Substitutions in a nanobody against a Chitinimonas isomerase

The nanobody covered a helical surface of its target, 5-carboxymethyl-2-hydroxymuconate isomerase from Chitinimonas, where nonpolar side chains lay among charged and polar ones. All structures and binding effects described here were predicted by a model, and none was measured.

Target sequence: MPHITLEYSDNLPDQPDFRALFAELHQALVSLGDVQVNDIKSRAIKLTDWYAGDGNPRHAFVHLKLYFINRRTDEFKRRALAVMQPIVAAHYATSLNERDCQLCFELVDIQGDYYAKIVSN

Starting nanobody sequence: EVQLLESGGGEVQPGGSLRLSCAASGFTLSDYWMSWYRQAPGKQREWVSIILETGYTIYAESVKGRFTISRDNAKNTLYLQMSSLRAEDTAVYYCARYGEGYDLFKPSYYDYWGQGTLVTVKP

Residues are numbered sequentially along each chain, without an antibody numbering scheme. The binder's three loops, CDR1 to CDR3, and part of its framework met the target between Glu24 and Leu32 and from about Arg78 to Ala90. Each mutant was made from the baseline, the best design up to that point, and compared with it.

The first mutant, E53Y, replaced a CDR2 glutamate that formed a salt bridge with target Arg79. Compared with the baseline, it was predicted to reduce affinity. The model could not place the mutant reliably, but the loss of a negative partner for Arg79 was a plausible cause.

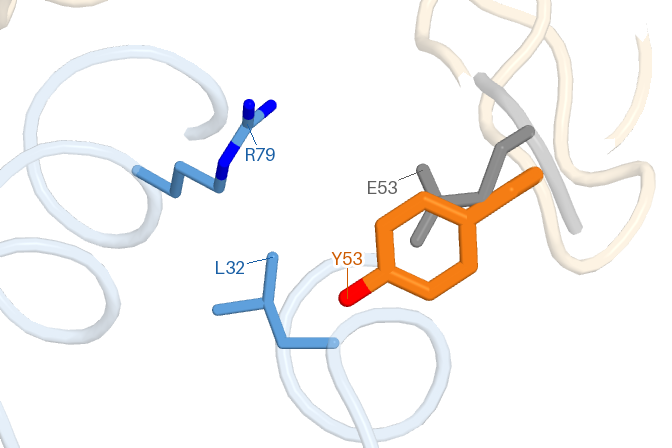
E53Y is shown with target Leu32 and Arg79, with the old side chain in gray, the new one in orange and target residues in blue. Dashes in these pictures mark polar contacts in a single prediction; some don't hold up in repeat predictions, and the text doesn't count them.

The binder was next altered by Y102V/L104I in CDR3. Tyr102 lay against target Arg78 and Leu81 and made a backbone hydrogen bond to Gln85, while Leu104 rested on target Ala82 and Pro86. The predicted grip stayed about as it was, and the baseline was retained. Both new residues kept these contacts, suggesting that the aromatic ring was dispensable in this pairing.

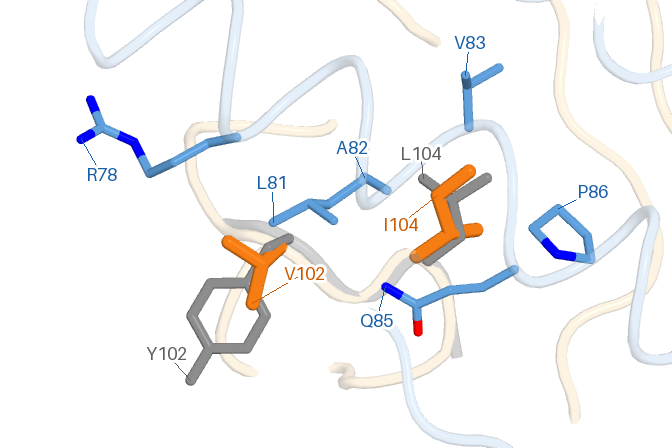
Y102V/L104I is shown with target Arg78, Leu81, Ala82, Val83, Gln85 and Pro86.

F105Q replaced a CDR3 phenylalanine that covered target Gln85, Pro86 and Ala89. It made for a better predicted binder and became the baseline. Gln105 only grazed Pro86, so the contacts did not explain the gain. A polar side chain may simply have suited this part of the loop better.

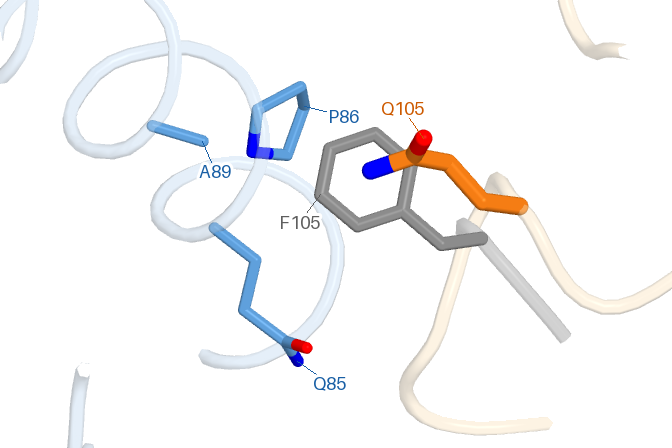
F105Q is shown with target Gln85, Pro86 and Ala89.

W33Q removed the CDR1 tryptophan that sat against target Leu32, Arg79 and Val83. Its computed effect on binding was a large reduction. No dependable binding arrangement emerged. Glutamine probably could not replace the broad ring that had reached across both stretches of the target.

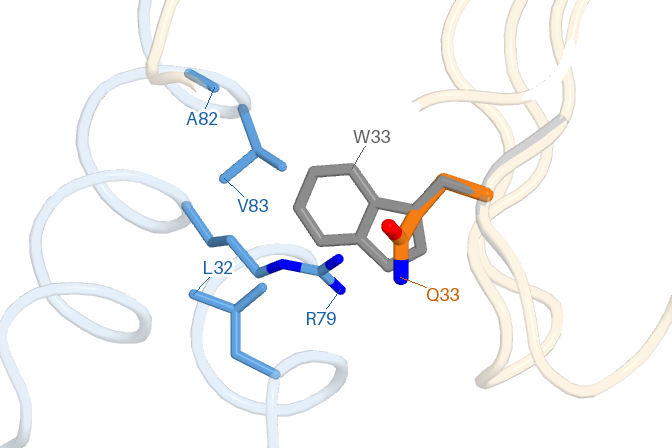
W33Q, laid onto the earlier design's pose, is shown with target Leu32, Arg79, Ala82 and Val83.

W33Y/Y102I changed that tryptophan again, along with the tyrosine beside target Arg78 and Leu81. The model suggested that this left affinity lower than before. Tyr33 reached only Arg79, whereas Ile102 kept its predecessor's contacts. Elsewhere, binder Glu100 gained a salt bridge with target Arg78, and binder Leu104 met target Val83. Reduced coverage at position 33 seemed the likelier cause, though neither substitution was tested alone.

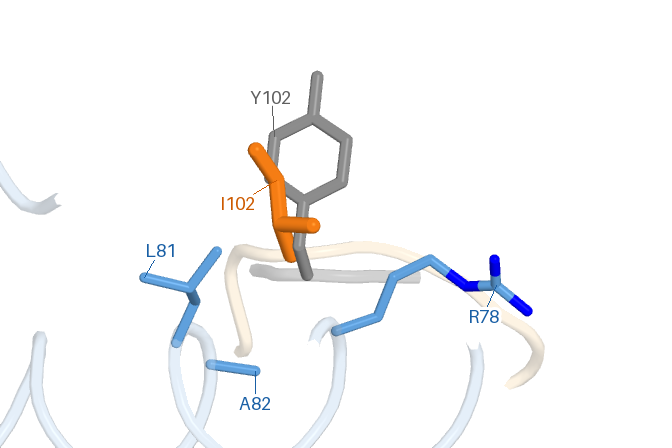
Y102I, from W33Y/Y102I, is shown with target Arg78, Leu81 and Ala82.

E100Y/Q105I replaced CDR3 residues that brushed target Arg78 and Pro86, respectively. The pair was predicted to reduce affinity sharply relative to the baseline. Tyr100 hydrogen-bonded to target Asp74 and Arg78 and leaned on Glu75 and Arg78, and binder Leu104 again reached target Val83, but Ile105 made no lasting contact. The added contacts did not account for the result. Losing a negative charge near Arg78, or polarity at position 105, may have outweighed them.

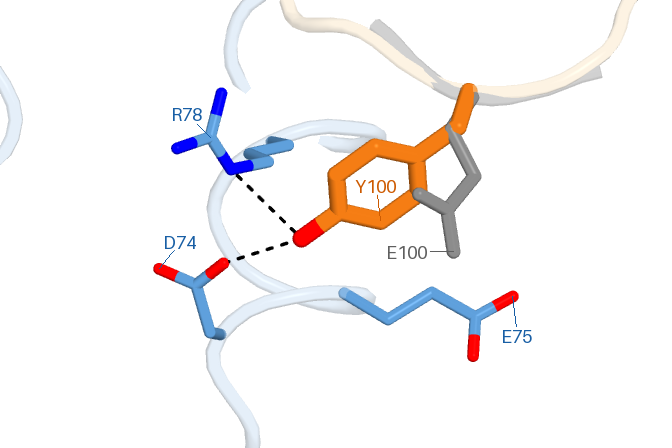
E100Y, from E100Y/Q105I, is shown with target Asp74, Glu75 and Arg78.

CDR3 was then altered by G101I/Y102P. Gly101 skimmed target Arg78, Arg79 and Ala82, while Tyr102 engaged target Arg78, Leu81 and Gln85. The modelled grip was greatly loosened. Ile101 found no stable partner, and Pro102 kept only a faint touch on Arg78, losing the backbone hydrogen bond.

The binder also shifted. Its Trp33, Gln44 and Trp47 picked up target Ala82, Ala93 and Ile87, respectively, while its Tyr56 lost target Glu24, Gln27 and Ala28. Replacing flexible glycine and adding proline, which is rigid and lacks a backbone amide hydrogen, could each have distorted the loop.

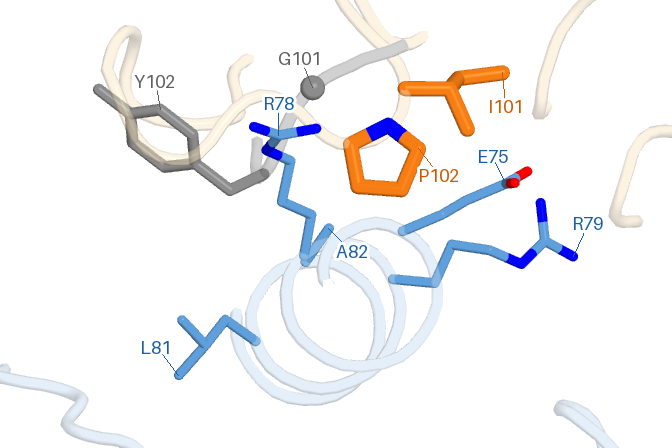
G101I/Y102P is shown with target Glu75, Arg78, Arg79, Leu81 and Ala82.

Y102D changed only the tyrosine lying against target Arg78 and Leu81. It made for a worse predicted binder. Asp102 retained those contacts and the backbone bond to target Gln85, leaving the loss unexplained by contacts alone. Perhaps a short, charged side chain was costly to shield from water beside Leu81, despite the nearby arginine.

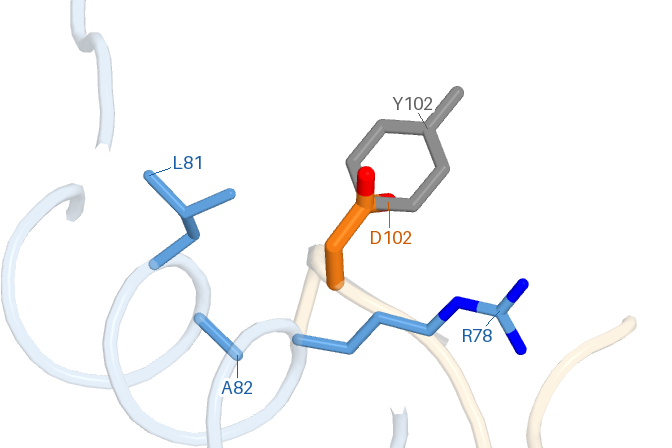
Y102D is shown with target Arg78, Leu81 and Ala82.

T54S trimmed a methyl group from a CDR2 threonine that hydrogen-bonded to the backbone of target Ser31. What it did to predicted binding was improve it, and it joined F105Q in the baseline. Ser54 nestled against Ser31 without that hydrogen bond, so an easier fit in a tight space may have mattered more than the bond.

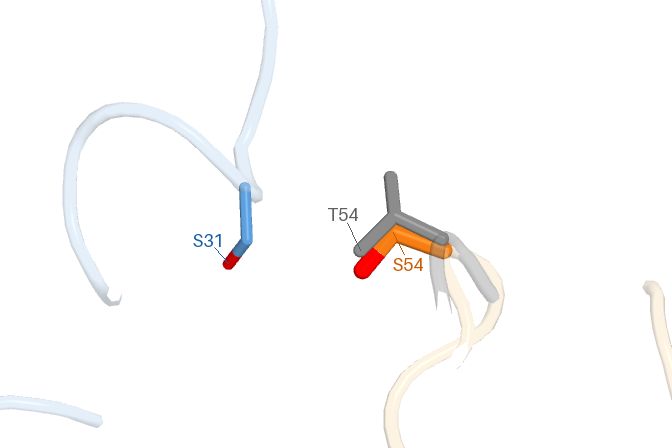
T54S is shown with target Ser31.

Y102K/L104V replaced the tyrosine on target Arg78 and Leu81 and the leucine on target Ala82 and Pro86. The model put affinity higher than before, and both substitutions were carried forward. Lys102 kept the Arg78 contact and the backbone bond to target Gln85 but released Leu81, while Val104 held both of leucine's partners. Binder Asp103 and Gln105 settled against target Gln85 and Pro86, respectively. The loop may have seated better as a whole, although neither substitution could be credited separately.

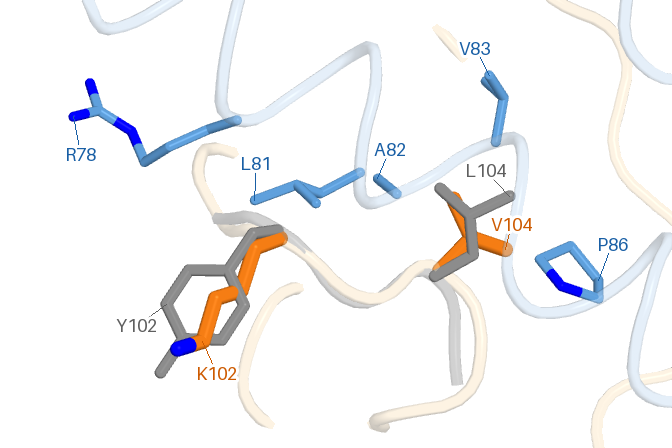
Y102K/L104V is shown with target Arg78, Leu81, Ala82, Val83 and Pro86.

S54I exchanged the serine next to target Ser31 for isoleucine. Compared with the baseline, it was predicted to reduce affinity greatly. The mutant's position on the target was uncertain. Since serine had also outperformed threonine, this site appeared to favor a small polar side chain.

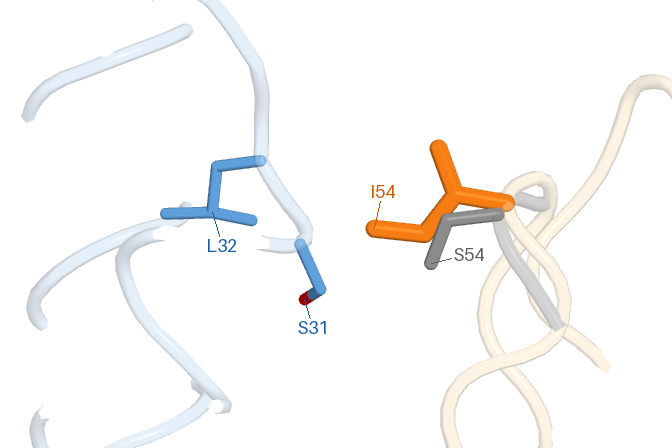
S54I, laid onto the earlier design's pose, is shown with target Ser31 and Leu32.

The binder was altered by D103E, lengthening the CDR3 aspartate that rested on target Gln85. Its computed grip was essentially unchanged, and Asp103 stayed in the baseline. Glu103 made only glancing contact with target Ala82 and Gln85, suggesting that close packing here mattered little, at least with the charge preserved.

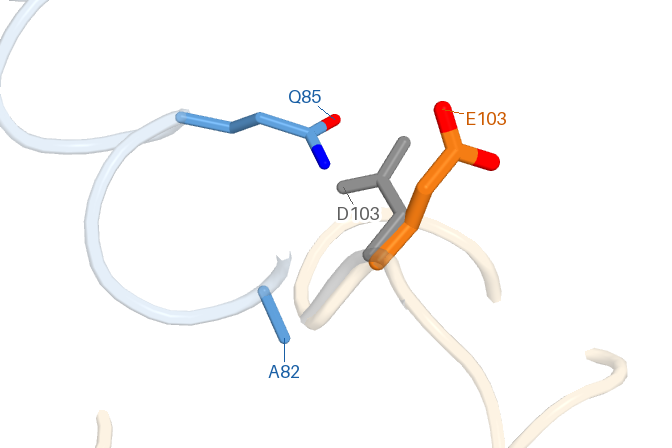
D103E is shown with target Ala82 and Gln85.

L52E/I58Y changed CDR2 where Leu52 touched target Val83 and Ile58 covered target Val83, Pro86 and Ile87. The pair made for a far worse predicted binder. The model settled on no reliable complex. A charge facing this nonpolar patch, a bulky ring crowding it, or both could have been responsible.

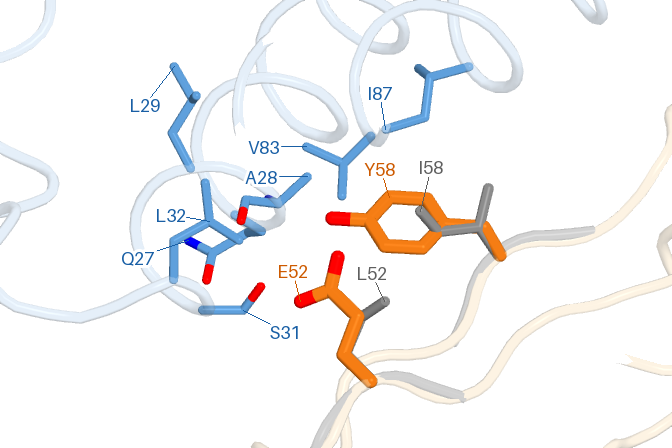
L52E/I58Y, laid onto the earlier design's pose, is shown with target Gln27, Ala28, Leu29, Ser31, Leu32, Val83 and Ile87.

G101Y replaced the glycine that lightly touched target Arg78, Arg79 and Ala82. Its effect on predicted binding was a steep reduction. Tyr101 pressed against target Glu75, Arg78 and Arg79 and hydrogen-bonded to Arg79, while binder Trp33 gained target Ala82. However, binder Ile58 lost target Val83, and binder Lys102 lost target Arg78. Making room for the ring probably disturbed the existing fit.

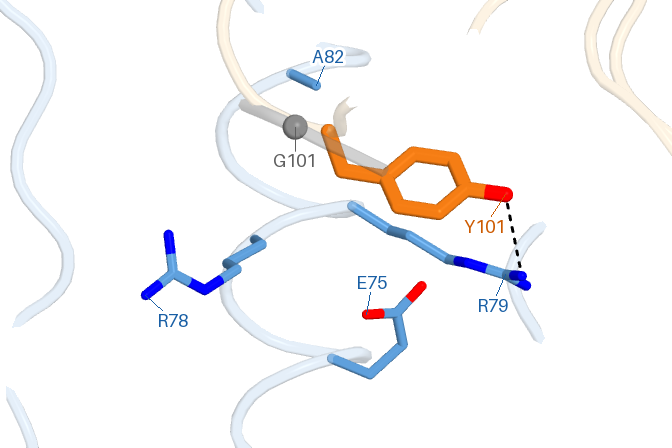
G101Y is shown with target Glu75, Arg78, Arg79 and Ala82.

V104Y replaced the valine seated on target Ala82 and Pro86. The model suggested that this left affinity far lower than before. It gave no trustworthy placement, but tyrosine was probably too large for a site that had accommodated leucine, isoleucine and valine.

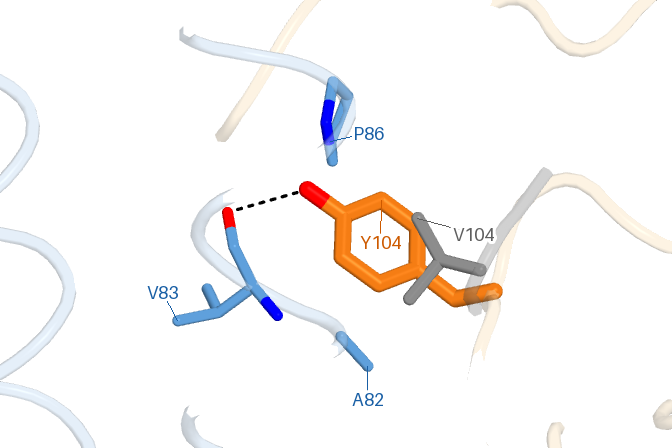
V104Y is shown with target Ala82, Val83 and Pro86.

The best design overall carried T54S/Y102K/L104V/F105Q. It was predicted to bind far better than the start, and its interface was modelled with confidence.

Final nanobody sequence: EVQLLESGGGEVQPGGSLRLSCAASGFTLSDYWMSWYRQAPGKQREWVSIILESGYTIYAESVKGRFTISRDNAKNTLYLQMSSLRAEDTAVYYCARYGEGKDVQKPSYYDYWGQGTLVTVKP

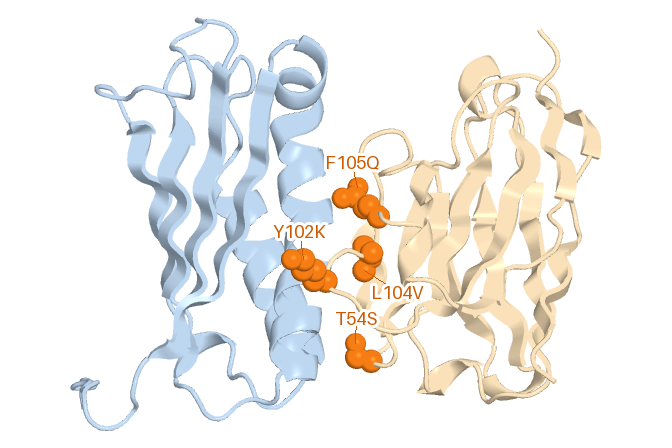
The whole final complex is shown with the target in pale blue, the binder in pale orange and the side chains that differ from the start as orange spheres.

Taken together, the predictions favored nonpolar cover over target Leu32, Ala82, Val83, Pro86 and Ile87, supplied by the binder's broad Trp33, its Leu52 and Ile58, and a modest aliphatic residue at 104. Around that center they favored a glutamate at binder position 53 facing target Arg79, a small polar residue at 54, glycine at 101 and glutamine over phenylalanine at 105. Position 102 accepted tyrosine or, in paired substitutions, valine or lysine, each with the backbone bond to target Gln85, and position 103 accepted either acidic residue. Binder Trp47, Tyr56, Glu61 and Lys64 also made contacts but were never varied.

The predictions disfavored shrinking Trp33, adding bulk at 54 or 101, and placing aspartate at 102 or tyrosine at 104. Proline at 102, a charge at 52, tyrosine at 58 or 100 and isoleucine at 105 remained suspect only as members of pairs. On this surface, side chains that fitted the available space were predicted to serve better than those that merely added contacts.